User: My target is a WYL domain-containing protein from Aggregatibacter actinomycetemcomitans: MVLNDIVCKVYSGFCGLNYTKLLCRLFFILERSTRPSQSDSISHGNQLDEVIIKVDAKVAHYFTRRALLPNQEIIRHIENGELLIACKNIHEMEIIPLVQYWIPYLMVISPREMQKKITHKLQQYLISNN

My starting nanobody, numbered sequentially, is: QVQLQESGGGSVQAGGSLRLSCVASGSIYSIHIMDWYRQAPGKQRELVAGIVSEYFPFYGDFVKGRFTISRDNAKNTVYLQMDSLKPEDTAVYYCAADKGRYSRGLYAYWGHGTQVTVSS

How does it sit?

Expert: It lies mainly against the target's strands. In CDR1, His32 hydrogen-bonds to target Glu50 and Ser110, and Ile33 rests on target Ile52. In CDR2, Val52, Tyr55 and Phe56 gather around target Ile109, Phe58 covers target Arg76, Ile78 and Leu84, and Tyr59 pairs backbones with target Glu79. Binder Asp35 and Asp98 form salt bridges with Arg76. All structures and outcomes here are computed, and none were measured.

User: Is the His32→Lys variant worth pursuing for binding?

Expert: Yes, it is predicted to bind better. Histidine's hydrogen bonds give way to a salt bridge with target Glu50, while packing on target Ile52 remains. A full positive charge probably suits this acidic neighbor. This becomes the working design.

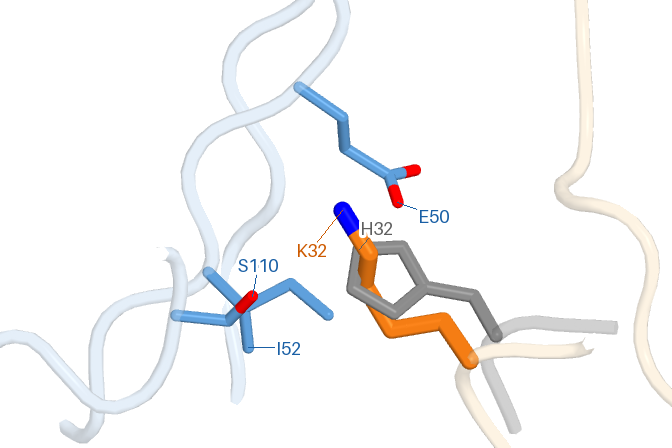
His32→Lys beside target Glu50, Ile52 and Ser110, with the old side chain gray, the new one orange and target residues blue. Each close-up shows one of several predicted models, with close polar atoms joined by dashes; the text counts only contacts that most of the models share.

User: Tell me whether Val52→Lys leaves binding better or worse than in the working design.

Expert: Far worse, by prediction. Valine sits against target Ile109, whereas the lysine variant finds no reliable placement. A charge is probably unwelcome on this hydrophobic patch.

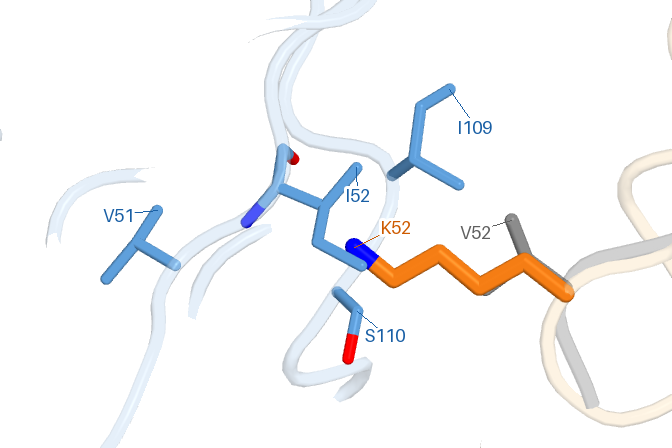
Val52→Lys laid onto the earlier pose, near target Ile52 and Ile109.

User: In what direction, if any, would Phe58→Leu with Tyr59→Leu move binding?

Expert: Sharply downward, in the model. The originals contact the target's Arg76–Glu79 stretch and Leu84, and the variant has no dependable pose. Leucine may be a poor substitute for a broad ring, but neither substitution is isolated.

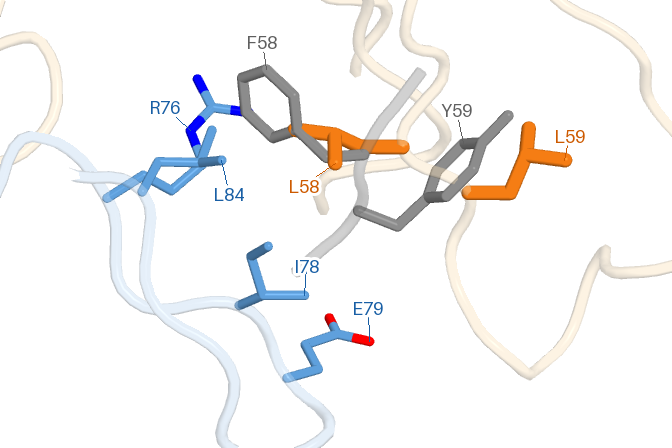
Phe58→Leu and Tyr59→Leu near target Arg76, Ile78, Glu79 and Leu84.

User: If we introduce Ile33→Val, Tyr55→Gln and Phe58→Asp, should we expect improvement?

Expert: No, expect a large decline. The model cannot dock this variant convincingly. All three shed hydrophobic surface, and Asp58 would bring charge toward target Ile78 and Leu84, so any could contribute.

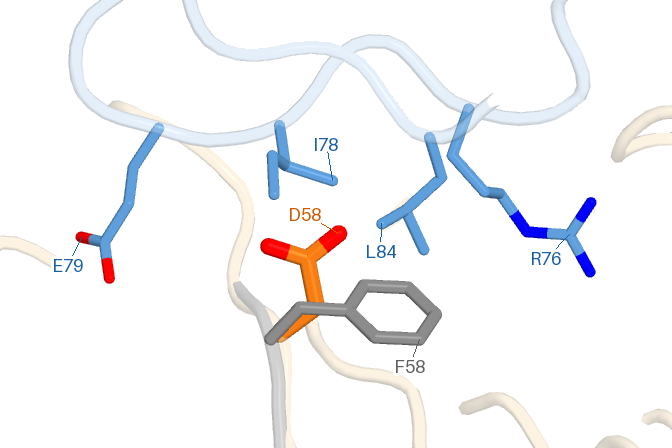
Phe58→Asp laid onto the earlier pose, near target Arg76, Ile78 and Leu84.

User: True or false: Asp98→Trp would cost some binding.

Expert: True, the predicted loss is large. Tryptophan still lies against target Arg76, but the salt bridge is gone. Bulk apparently cannot replace the negative charge at this CDR3 position.

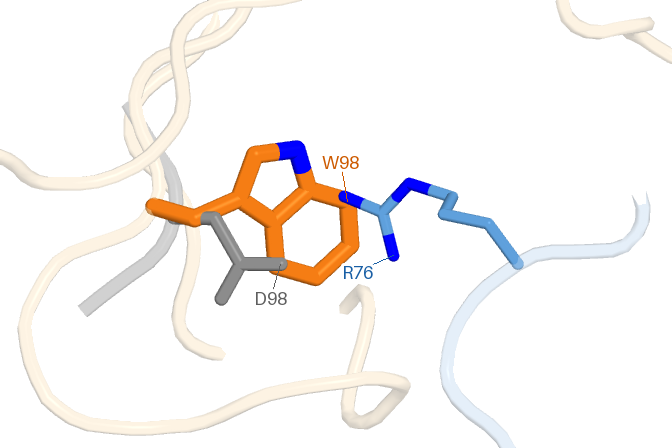
Asp98→Trp beside target Arg76.

User: Is Val52→Ile with Asp98→Ala worth pursuing?

Expert: No, it is predicted to bind far worse. The larger residue 52 reaches the target's Ile52 as well as Ile109, but alanine loses hold of target Arg76. The missing salt bridge is the likelier cause, given the tryptophan result.

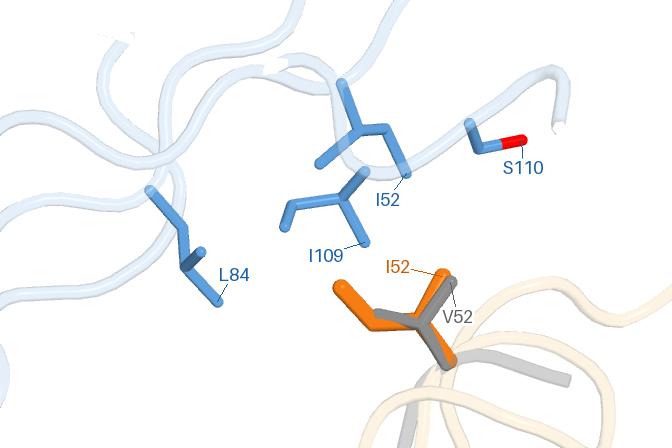
Val52→Ile near target Ile52, Leu84 and Ile109.

User: Does Tyr55→His with Phe58→Asp leave binding better or worse?

Expert: Much worse in the prediction, with no trustworthy pose. Tyr55 hydrogen-bonds to the backbone of target Ile109 and leans on target Arg112, which the shorter histidine may not manage. Asp58 again removes a ring from a partly hydrophobic site, so the blame cannot be divided.

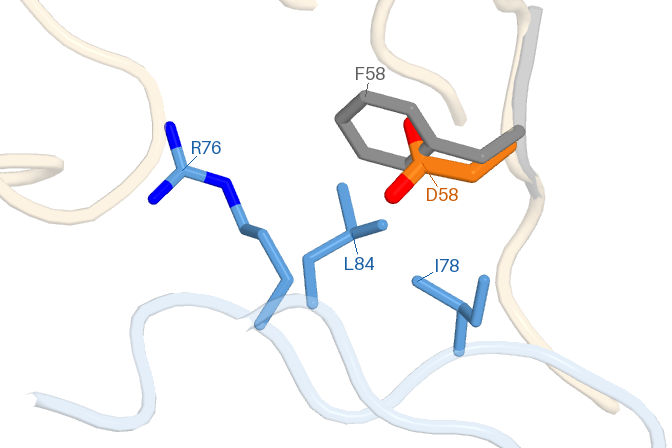
Phe58→Asp laid onto the earlier pose, beside target Arg76, Ile78 and Leu84.

User: Which way would Phe58→Tyr with Arg104→Glu move binding?

Expert: Upward, as modelled. Tyrosine keeps the ring's packing and adds a hydrogen bond to target Arg76. Position 104 has no consistent target contact before or after, though glutamate could complement Arg76's charge from a distance. Either may help, and both enter the working design.

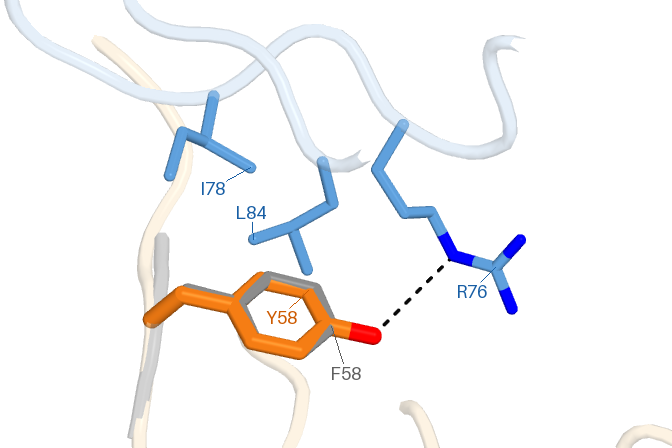
Phe58→Tyr against target Arg76, Ile78 and Leu84.

User: Should we expect improvement from Asp35→Gly, Asp98→Leu and Arg101→Lys?

Expert: No, expect a steep decline, with no reliable pose. Both salt-bridge partners of target Arg76 are removed, which probably matters more than changing Arg101, a residue that only grazes target Glu73 and Lys88.

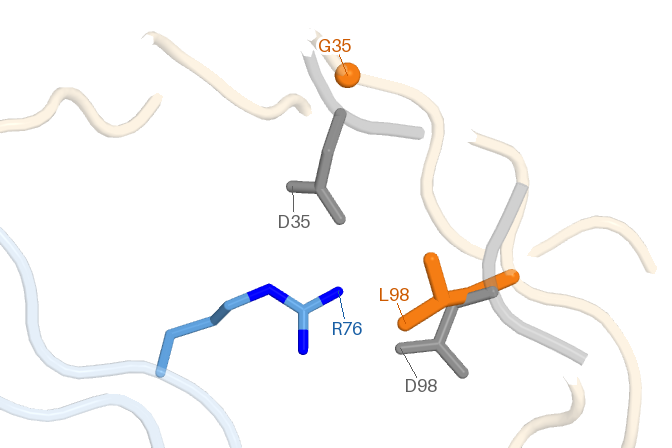
Asp35→Gly and Asp98→Leu laid onto the earlier pose, around target Arg76.

User: True or false: Arg101→Ala would cost some binding.

Expert: False, predicted binding is retained. Alanine brushes target Glu73 and Lys88 much as arginine does, suggesting the long side chain adds little. The working design stays unchanged.

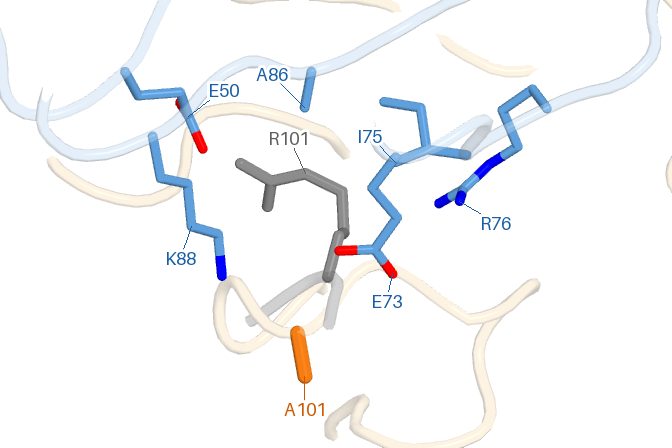
Arg101→Ala near target Glu73 and Lys88.

User: Is Arg101→Ser worth pursuing?

Expert: Not for binding, which is predicted to stay about level. Only a faint contact with target Lys88 remains. The position seems tolerant, and Arg101 stays.

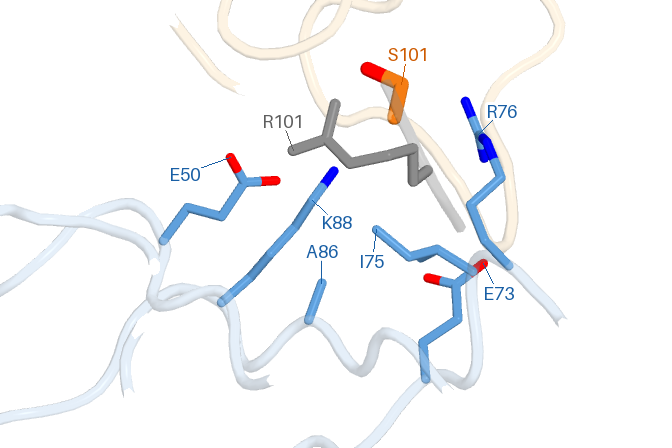
Arg101→Ser near target Glu73 and Lys88.

User: Tell me whether Ile33→Met, Arg101→Ala and Ser103→Arg together leave binding better or worse.

Expert: Better, by prediction. Residue 33 shifts from target Ile52 to Ile75 and Arg76, while Ala101 settles onto Ile52. Residue 103 trades a backbone hydrogen bond with target Glu73 for light contact along Glu73–Arg76. Flexible methionine and small alanine may let the loops repack, but Ala101 alone was neutral and no substitution can take sole credit. All three join the working design.

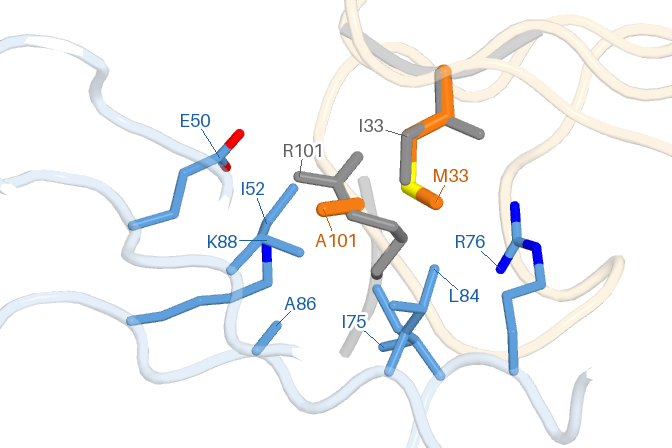
Ile33→Met and Arg101→Ala near target Ile52, Ile75 and Arg76, with the old binder laid onto the new pose.

User: In what direction would Ala108→Asp move binding?

Expert: Downward, in the model. Neither residue makes lasting target contact, so the effect seems indirect. Binder Tyr107 gains a hold on target Arg76, but Tyr102 loses its backbone hydrogen bond there, and Ala101 and Tyr55 lose packing. CDR3 may be rearranging, so Ala108 stays.

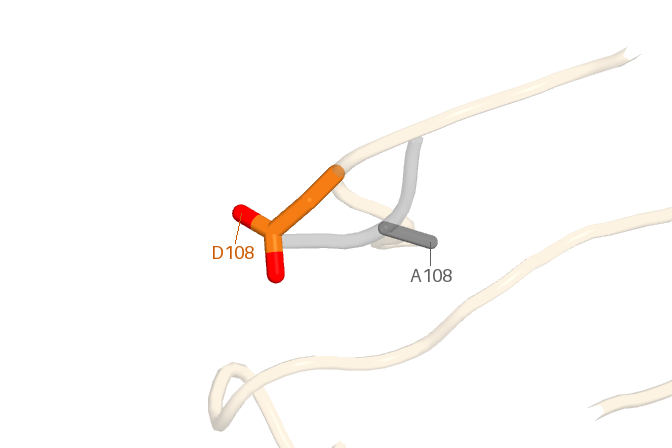
Ala108→Asp, with no target residue close enough to be drawn.

User: If we introduce Phe56→Arg, Tyr59→Phe and Gly100→Asp, should the binder improve?

Expert: No, expect a large decline, with no credible placement. Arginine would put a like charge near target Lys54, where Phe56 covers Lys54 and Ile109. Aspartate might distort the Gly100 backbone, which hydrogen-bonds to target Lys88. Phe59 looks milder, but these effects cannot be separated.

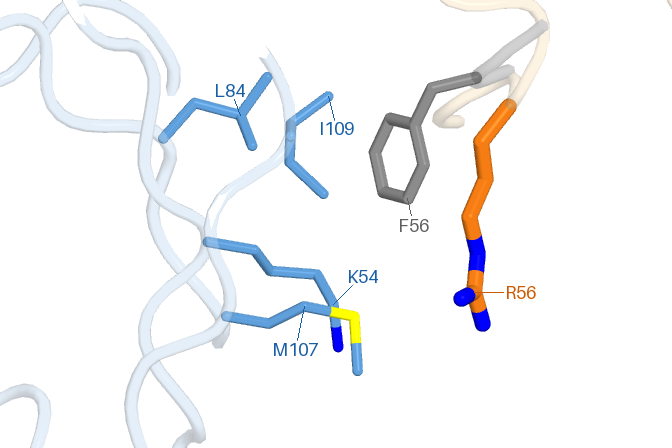
Phe56→Arg laid onto the earlier pose, near target Lys54 and Ile109.

User: True or false: Val52→Ile, Asp98→Ala and Tyr102→Lys would cost some binding.

Expert: True, predicted binding falls. Isoleucine again adds packing on target Ile52, and alanine again forfeits the salt bridge to target Arg76. Lys102 keeps the backbone hydrogen bond to Arg76 but puts a positive charge beside target Lys88. Binder Lys32 and Tyr58 also lose polar contacts, so several causes are plausible.

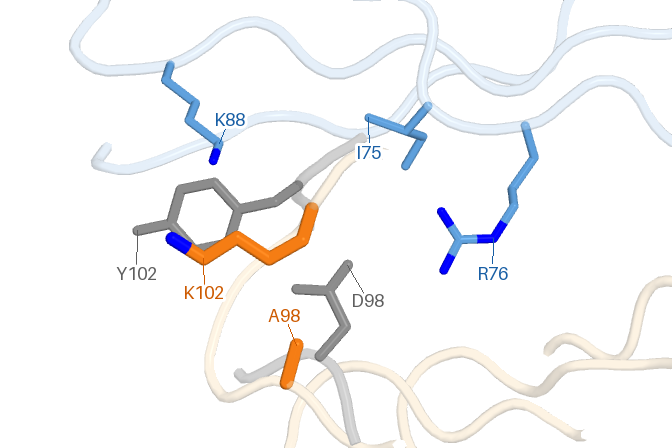
Asp98→Ala and Tyr102→Lys near target Ile75, Arg76 and Lys88.

User: Is Tyr102→Phe worth pursuing?

Expert: Not for binding, which is predicted to be about equal. The backbone bond to target Arg76 and packing on Lys88 survive, so the hydroxyl seems dispensable. Binder Lys32 loses its salt bridge and Ile52 packing without evident cost, a caution against leaning on any single contact. Tyr102 stays.

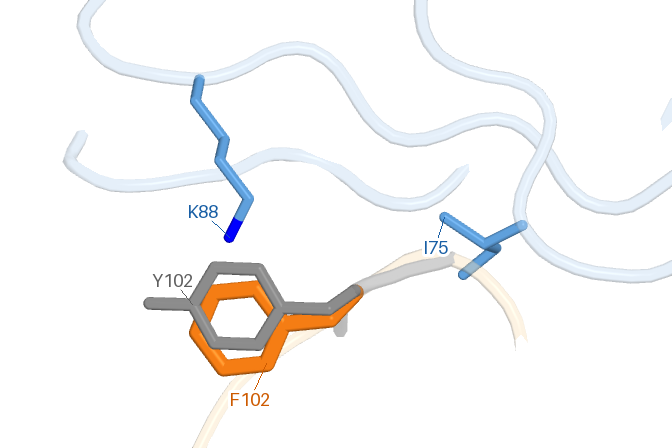
Tyr102→Phe beside target Ile75 and Lys88.

User: Do Tyr58→His, Asp98→Phe and Tyr102→Thr leave binding better or worse?

Expert: Far worse, as computed. His58 still hydrogen-bonds to target Arg76 but no longer reaches Leu84. Phe98 only skims Arg76, Thr102 loses its contacts, and binder Tyr59 separates from target Glu79. New packing elsewhere evidently does not compensate, though no one substitution can be blamed.

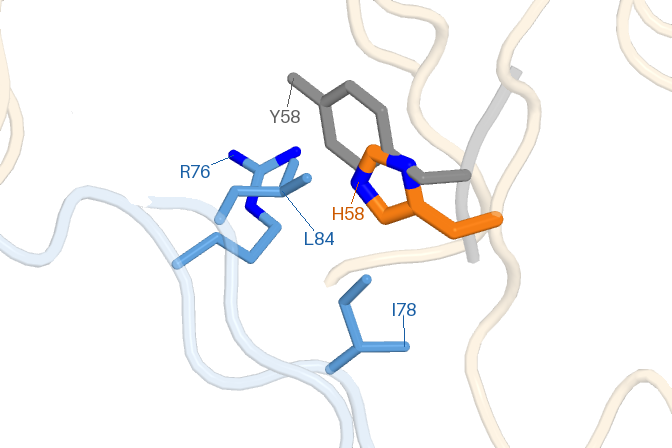
Tyr58→His near target Arg76, Ile78 and Leu84.

User: Which design comes out best?

Expert: The working design, with His32→Lys, Ile33→Met, Phe58→Tyr, Arg101→Ala, Ser103→Arg and Arg104→Glu, is predicted to bind far better than the start, with a confidently modelled interface.

Its sequence is: QVQLQESGGGSVQAGGSLRLSCVASGSIYSIKMMDWYRQAPGKQRELVAGIVSEYFPYYGDFVKGRFTISRDNAKNTVYLQMDSLKPEDTAVYYCAADKGAYREGLYAYWGHGTQVTVSS

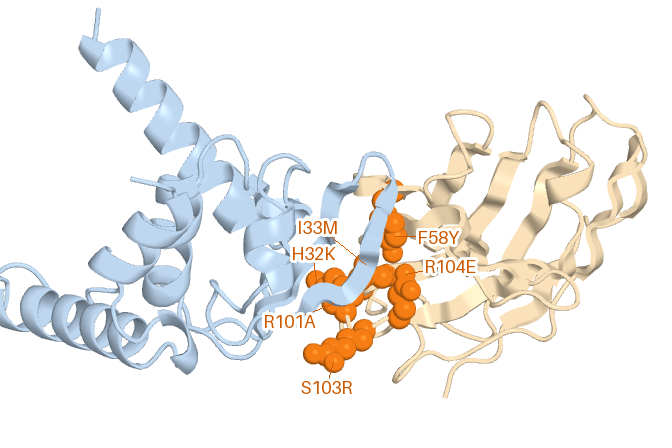
The final complex, with the target pale blue, the binder pale orange and side chains that differ from the start as orange spheres.

User: What does this target want from a binder?

Expert: The predictions favor surrounding target Arg76. Binder Asp35 and Asp98 supply negative charge, Tyr58 offers a ring and a hydrogen bond, the Tyr102 backbone bonds to it, and Met33 and Glu104 lie against it. Every variant lacking Asp98 fares worse.

They also favor lysine at binder position 32 near target Glu50, and hydrophobic or aromatic residues at 52, 55 and 56 around target Ile109. Either tyrosine or phenylalanine serves at 102, against target Lys88, while 101 tolerates small side chains. Binder Tyr59 and Gly100 contribute backbone hydrogen bonds.

Avoid lysine at 52, aspartate at 108 and removing the charge at 98. Losing the large ring at 58, or placing positive charges beside target Lys54 or Lys88, also looks unfavorable, though that evidence comes only from combined substitutions.